Engineer: The target is bacterioferritin from Planctomycetota: MDKEKIIEILNKVRVEELTAIMQYLQHHYRAKGINSPGVSEIFKKISITEMKHAYIVAERITALGGMPTTKIDKINVPEKLEDMIKENYEVEKVAIEDFKKCIKEVSEDITTRRMLEDILADEEEHLDELGKLLED

The starting design is a 93-residue minibinder: DEDEMEVIVDALIKYFIDLVDDDGDVDDEEIEIIIDFALVVQNNMAGIDDEDGKEEMEEVLEDLLRNPNRETLERLRAVLKRIIAKRRRRRRR

A model of the two together, with the target as the first chain:
């Protein structure tokens, strides 16, 4: 198993995690409207979980001899609360598919696979929680 | 953006301060998570040649490792905000 390839894959995951932290927290602070207090707290809680994921991934990158990235991609901050929920729902869907691909690619590295599977379970919980907010 | 990052810093540091106030302590993993975030902010906001800022960050992170409490977390917040404010001034030029 090529450690440099695994490190590359994990740094892509770390960029996604760091970007999610920033996006969820911006949504937390900018959420407005009568339903915003509860939804705003959900965004904050998810951002803390993503922060834990970003750290855990960085720890694994370091253990493999790599350098964890600090790169953050562009975030999207819609004005309407419903659009924030929809945006984050789509982001979680994409993230889940990305994790599934990463898990297949690193499957011979059992430690990395187990770590990604645990993170994937959290991302699926985030998707479910956001989906409940979009139900009428 | 510097305004967005400042808001994010305030939110995350307040979360950990509230954790300390409620439980009286943060565990070692939580401290490492805070340090990782602080370094991400520094790497995104600080100027390459800001040696004083780097020394200030090293000092506060060392104190946080020894004494993870409300005071050291507030000092970390202040250091992070100064880094962001310095970036704001550099952009005006």
């Amino acid at each position: 198993m090529d450690k440099e390839k695994i490190i590359e894959i994990l740094n892509k995951v770390r960029v996604e995690e760091l970007t999610a932290i920033m996006q969820y927290l911006q949504h937390h602070y900018r959420a407005k409207g009568i339903n915003s207090p509860g939804v705003s707290e959900i965004f904050k809680k998810i951002s803390i979980t993503e922060m834990k994921h970003a750290y855990i991934v960085a720890e694994r990158i370091t253990a493999l001899g790599g350098m964890p990235t600090t790169k953050i991609d562009k975030i999207n901050v819609p004005e309407k609360l419903e659009d924030m929920i929809k945006e984050n729902y789509e982001v979680e869907k994409v993230a889940i598919e990305d994790f599934k691909k990463c898990i297949k690619e690193v499957s011979e590295d059992i430690t990395t696979r187990r770590m990604l599977e645990d993170i994937l379970a959290d991302e699926e919980e985030h998707l479910d929680e956001l989906g409940k907010l979009l139900e009428d | 953006d510097e305004d967005e990052m400042e808001v994010i810093v305030d939110a995350l540091i307040k979360y950990f301060i509230d954790l300390v106030d409620d439980d009286g302590d943060v565990d070692d993993e939580e401290i490492e998570i805070i340090i990782d975030f602080a370094l991400v902010v520094q790497n995104n906001m600080a100027g390459i040649d800001d040696e004083d800022g780097k020394e200030e960050m090293e000092e506060v992170l060392e104190d946080l490792l020894r004494n993870p409490n409300r005071e050291t977390l507030e000092r970390l917040r202040a250091v992070l905000k100064r880094i962001i404010a310095k970036r704001r001034r550099r952009r005006r030029r």

Where do they meet?

Analyst: Every structure and binding outcome here is computed, not measured. Two binder helices lie against a mostly helical surface. The first touches target M22, L25, Q26, Y29, K44, I48 and M51. The second covers target L18, M51, K52 and Y55, forms a salt bridge with R14, and reaches the loop residue T70.

Engineer: The starting design is our reference. Binder Y15, in the first helix, rests against target K44 and I48. Does Y15->F leave binding better or worse?

Analyst: Worse, by prediction, with no reliable placement on the target. Only the hydroxyl is removed, which suggests that a polar tip suits this position.

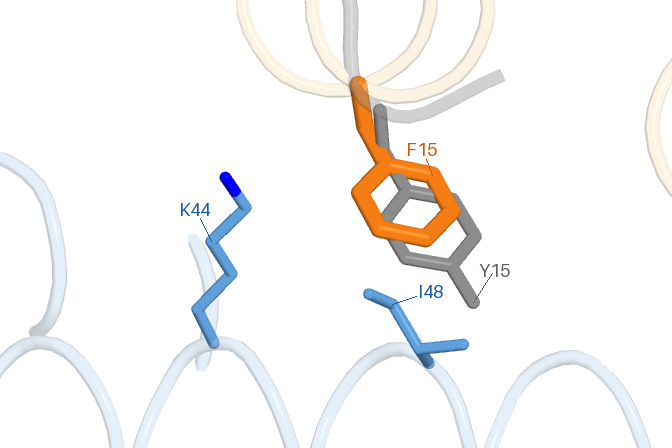
Y15->F beside target K44 and I48, with the old side chain gray, the new one orange and target residues blue. These views use one predicted model apiece and draw its polar contacts as dashes; some don't hold up in repeat predictions, and the text doesn't count them.

Engineer: Neighboring binder K14 has no stable target contact. After K14->R, does the binder attach better?

Analyst: No, it is predicted to attach about as before. Arginine keeps the charge and likewise finds no lasting partner, while binder Y15 loses touch with target K44.

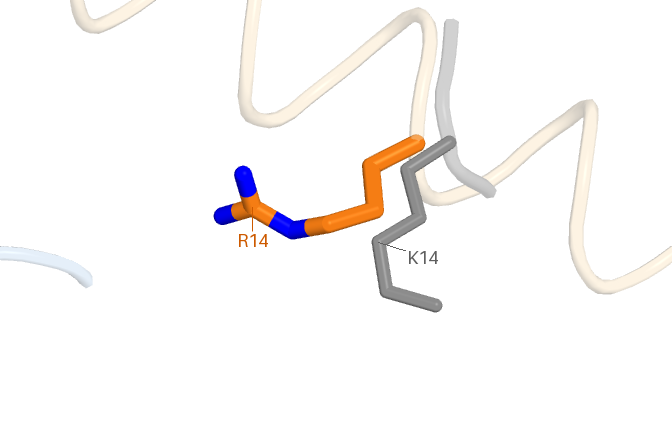
K14->R, with no target residue near enough to draw.

Engineer: Binder N43, in the second helix, touches target T70. Does N43->S strengthen, weaken or preserve binding?

Analyst: Preserves it, by the computed estimate. Serine keeps that contact and adds a hydrogen bond to T70, while binder Y15 loses target K44. The new bond may merely replace one to water.

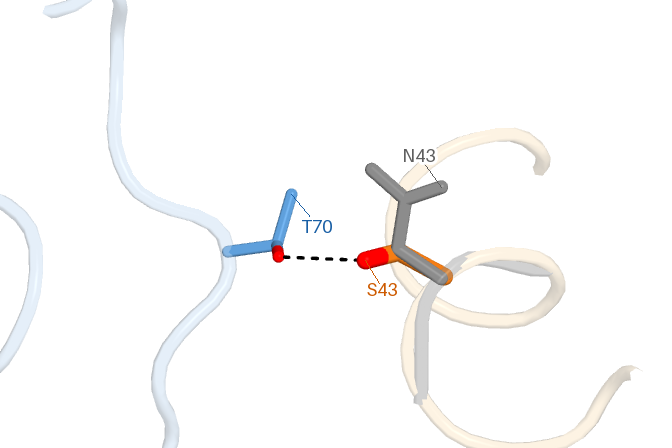
N43->S beside target T70.

Engineer: Binder V40, on the same helix, sits against target L18 and T70. Should V40->T be avoided?

Analyst: Yes, predicted binding drops sharply, and the docking becomes uncertain. Threonine has nearly valine's shape, so the likely cost is putting a hydroxyl against hydrophobic L18.

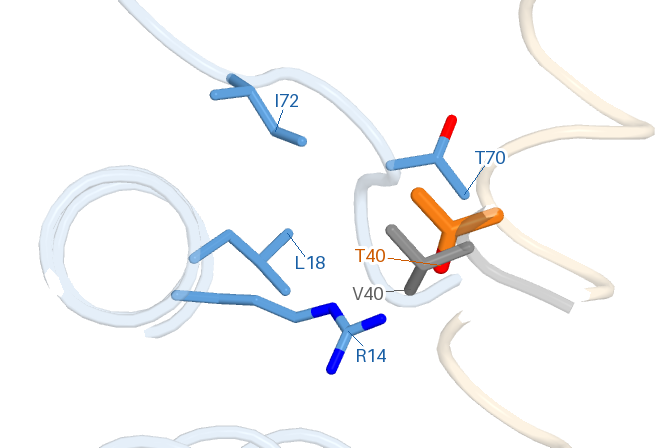
V40->T with target R14, L18, T70 and I72.

Engineer: Binder E32, also in the second helix, leans on target Y55. Does E32->D bring stronger binding than the reference?

Analyst: No, modelled binding roughly matches it. The shorter acid still touches Y55 and now hydrogen-bonds to it, so either length seems to serve.

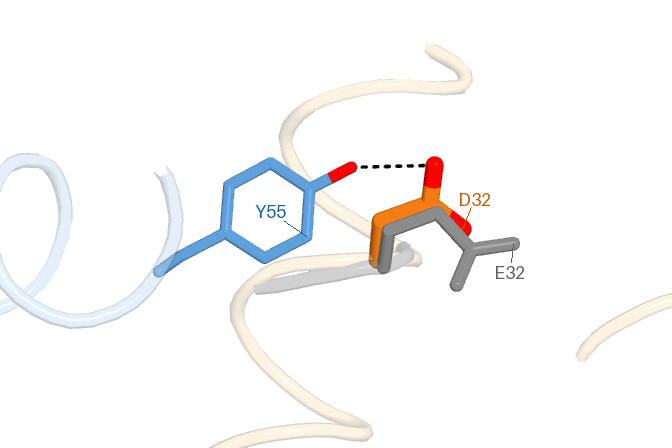
E32->D beside target Y55.

Engineer: Binder E4, early in the first helix, contacts target Q26. Tell me whether E4->N makes binding better or worse.

Analyst: Neither; the predictions look about equal. Asparagine hydrogen-bonds to target Q26 and R30, while binder D36 stops touching target Y55. These changes may offset each other.

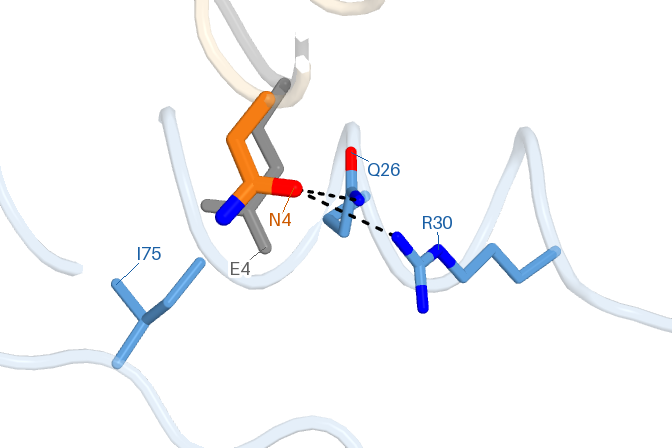
E4->N with target Q26, R30 and I75.

Engineer: Back to binder E32, against target Y55. Does the binder attach better after E32->V?

Analyst: No, it is predicted to attach far less well, and its position is unresolved. Valine offers no polar partner for the tyrosine, and its branching near the backbone suits helices poorly. Both could contribute.

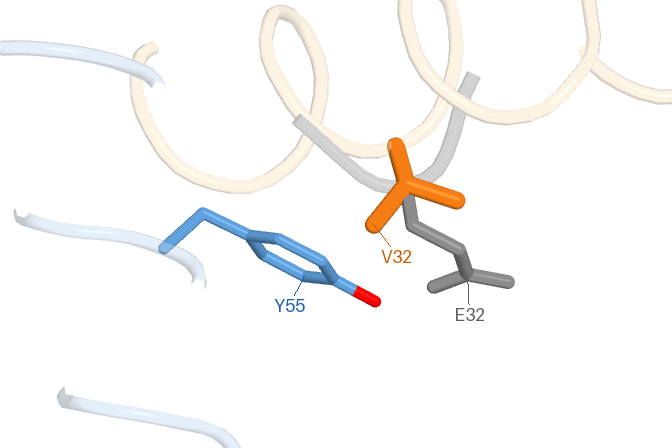
E32->V beside target Y55.

Engineer: Binder D36, in the second helix, makes the salt bridge with target R14 and touches Y55. What is your estimate for D36->R?

Analyst: It greatly weakens computed binding, leaving no dependable arrangement. A long, positive side chain probably repels R14 where aspartate attracts it.

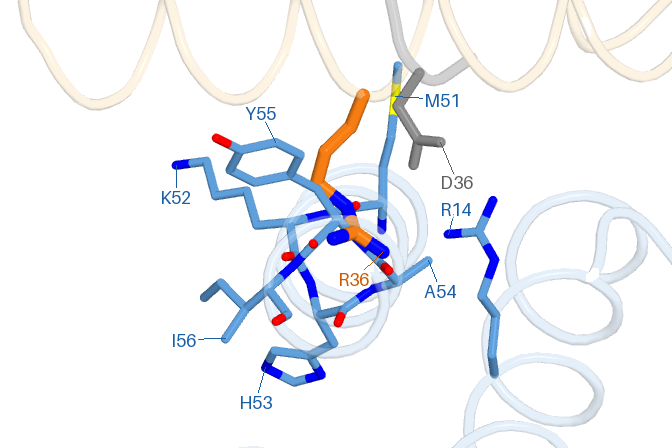
D36->R laid onto the earlier design's pose, with target R14, M51, K52, H53, A54, Y55 and I56.

Engineer: Should E32->M, at the binder's contact with target Y55, be avoided?

Analyst: Yes, expected binding drops, though less than with valine, and the complex is uncertain. Methionine suits helices, so helix preference seems insufficient to explain both losses. With aspartate tolerated, an acidic or polar group probably matters.

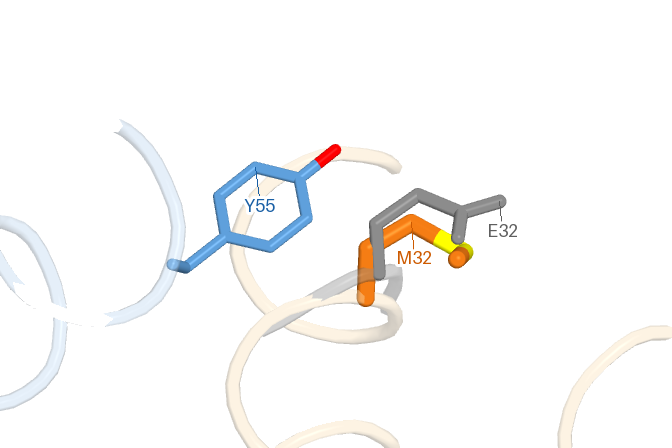
E32->M beside target Y55.

Engineer: Does V40->L, where the binder meets target L18 and T70, bring stronger binding?

Analyst: No, predicted binding weakens greatly, with no trustworthy placement. Leucine is hydrophobic but larger. Taken with threonine, this suggests a snug site that needs both small size and nonpolar character.

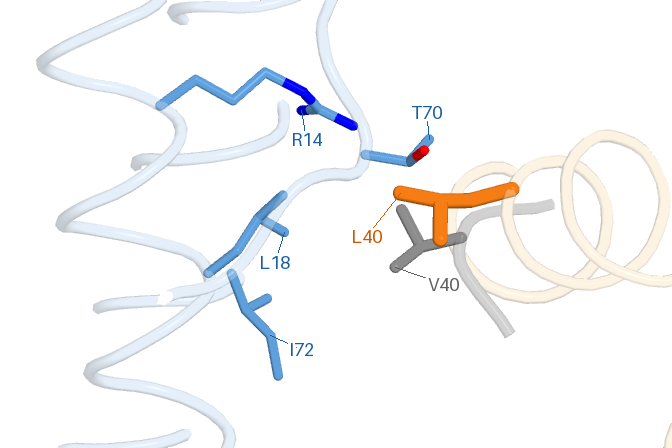
V40->L with target R14, L18, T70 and I72.

Engineer: Binder V26 lies in a loop, without lasting target contact. Is binding better or worse with V26->M?

Analyst: Neither; computed binding looks about equal. Methionine does not engage the target either, which probably explains it.

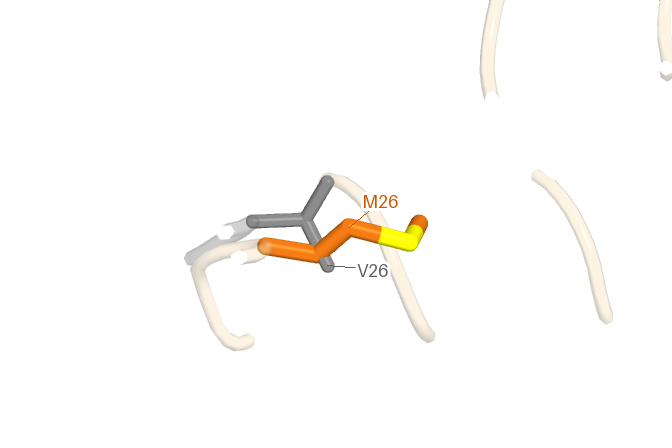
V26->M, with no target residue near enough to draw.

Engineer: Binder F37, in the second helix, lies against target M51. After F37->Y, does the binder attach better?

Analyst: No, far less well in the prediction, and no clear binding mode emerges. The added hydroxyl may be crowded or lack a partner in these largely hydrophobic surroundings.

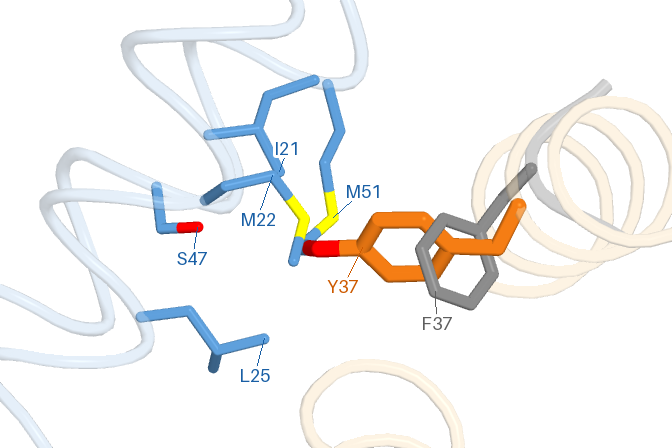
F37->Y with target I21, M22, L25, S47 and M51.

Engineer: Binder N67 is a loop residue with no persistent target contact. Does N67->G strengthen, weaken or preserve binding?

Analyst: Weakens it, by the modelled estimate, and the docking is unreliable. Contacts do not explain this, though glycine might loosen the binder's fold.

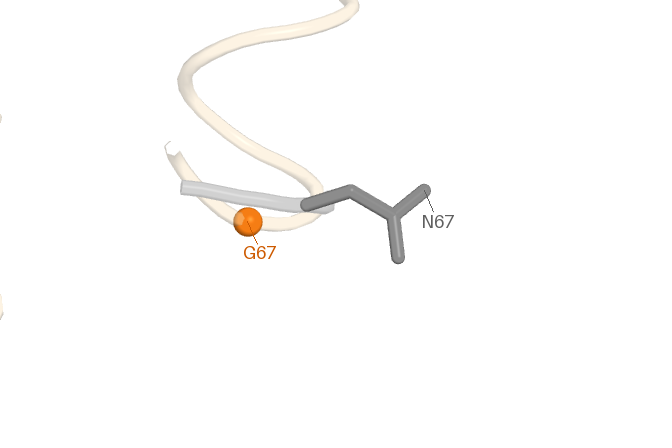
N67->G, with no target residue near enough to draw.

Engineer: Binder E29, in the second helix, also lacks a steady target partner. Should E29->M be avoided?

Analyst: Not necessarily; it is predicted to be neutral. Methionine reaches target K52 and I56, but binder F37 loses target M51, perhaps cancelling the gain.

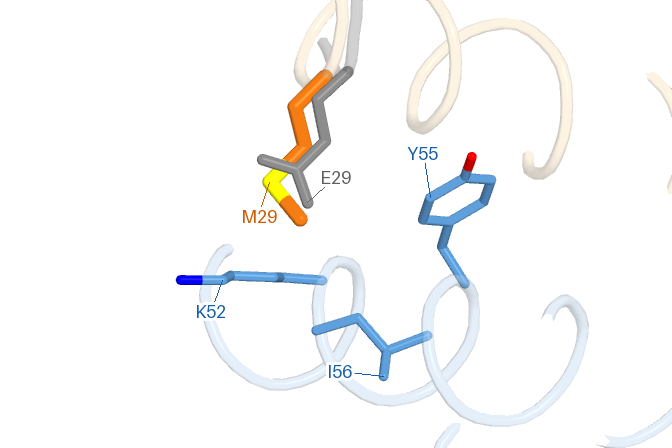
E29->M with target K52, Y55 and I56.

Engineer: Binder D36 pairs with target R14 and touches Y55. Does D36->E bring stronger binding?

Analyst: No, computed binding weakens severely, with no well-defined complex. The charge is unchanged, so the salt bridge probably depends on aspartate's shorter reach as well.

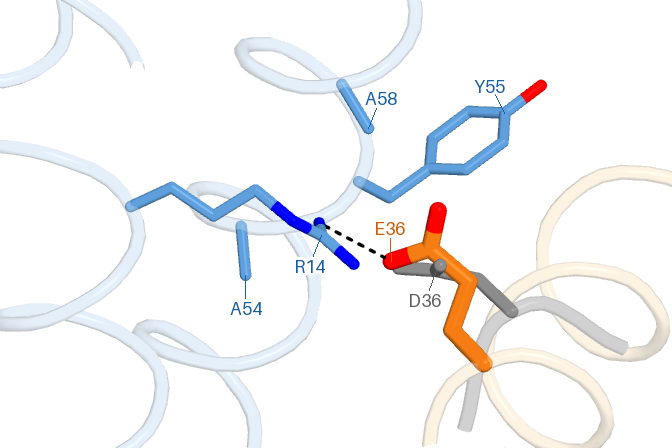
D36->E with target R14, A54, Y55 and A58.

Engineer: Binder I33, in the second helix, nestles among target M51, K52 and Y55. Tell me whether I33->L leaves binding better or worse.

Analyst: Worse, as modelled. Leucine keeps those partners, but binder I8 loses target L25 and binder F37 loses target M51. The different branching may shift how both helices sit.

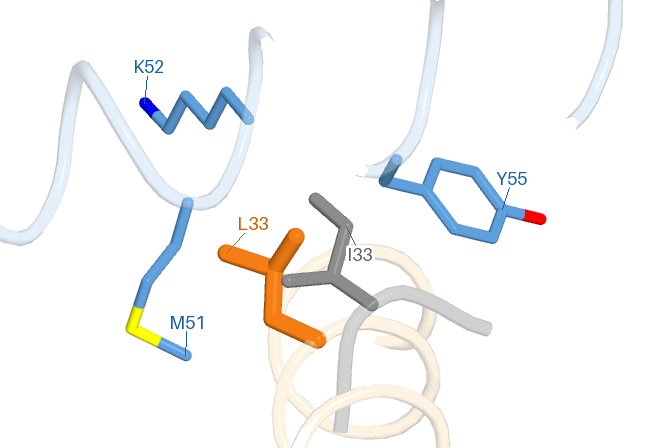
I33->L with target M51, K52 and Y55.

Engineer: The reference is still the starting design, whose I8, in the first helix, touches target M22 and L25. After I8->N, does the binder attach better?

Analyst: Yes, it is predicted to attach far better, and this design becomes the reference. Binder N8 lies against target Y29, while binder F37 gains target I21 and binder N44 gains target I72. Binder V7, L12 and Y15 lose target Y29, M51 and K44, respectively. The polar residue may let the binder resettle, bringing its second helix into closer contact.

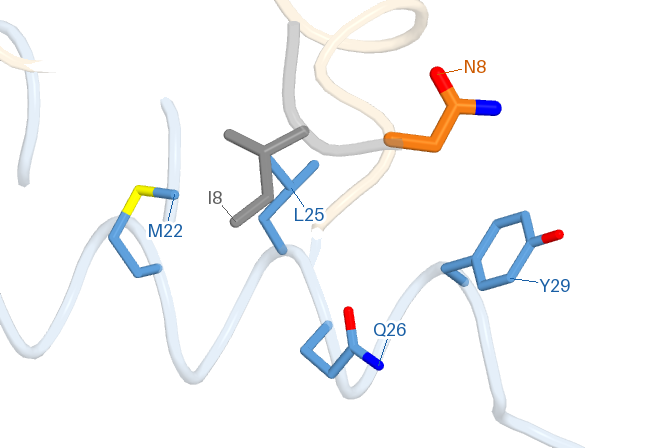
I8->N with target M22, L25, Q26 and Y29.

Engineer: In this reference, binder L12, a turn further along, touches target L25 and I48. Does L12->V strengthen, weaken or preserve binding?

Analyst: Strengthens it, by the computed estimate, so the substitution is kept. Valine contacts target L25 and M51. Binder N8 moves from target Y29 to L25, and binder E4 and V7 regain target Q26 and Y29, respectively. A smaller hydrophobic side chain probably lets the first helix sit closer.

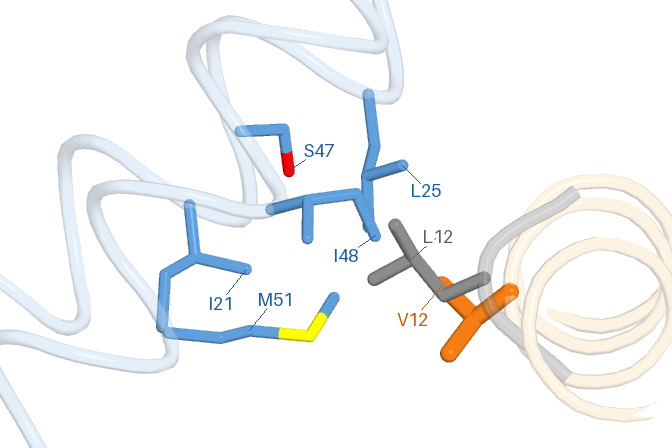
L12->V with target I21, L25, S47, I48 and M51.

Engineer: Which design is best overall?

Analyst: The one carrying I8->N + L12->V, with a confidently modelled interface and far better predicted binding than the start: DEDEMEVNVDAVIKYFIDLVDDDGDVDDEEIEIIIDFALVVQNNMAGIDDEDGKEEMEEVLEDLLRNPNRETLERLRAVLKRIIAKRRRRRRR

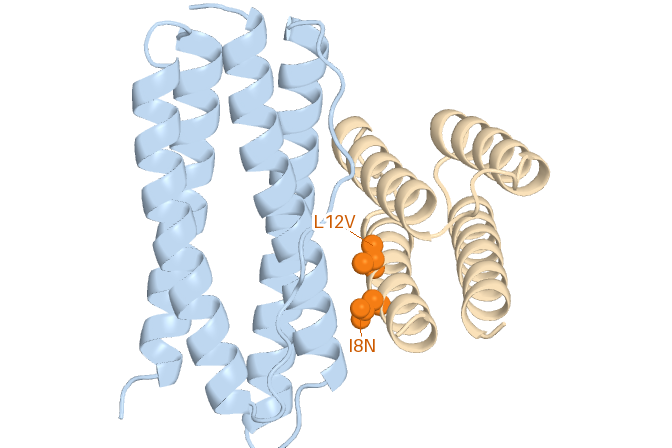
The final complex, target pale blue and binder pale orange, with I8->N + L12->V as orange spheres.

Engineer: What does this target want from a binder?

Analyst: The predictions favor a closely fitted second helix. Binder I33 meets target M51, K52 and Y55; binder F37 covers target I21, M22, L25 and M51; and a small, nonpolar binder V40 fits target L18 and T70. Around them, they favor aspartate at binder 36 for target R14 and an acid at binder 32 beside target Y55. Binder N44 hydrogen-bonds to the backbone of target T70, though no substitution tests its importance.

On the first helix, they favor asparagine at binder 8, which hydrogen-bonds to target Q26 in the final complex, valine at 12 alongside that asparagine, and tyrosine at 15 against target I48.

They argue against hydroxyls at binder 37 or 40, leucine at 33 or 40, longer side chains at 36, hydrophobic replacements at 32, and glycine at 67. Extra contacts at the edges bring little predicted benefit, and the gains appear to come from how the helices settle onto the target's hydrophobic patch.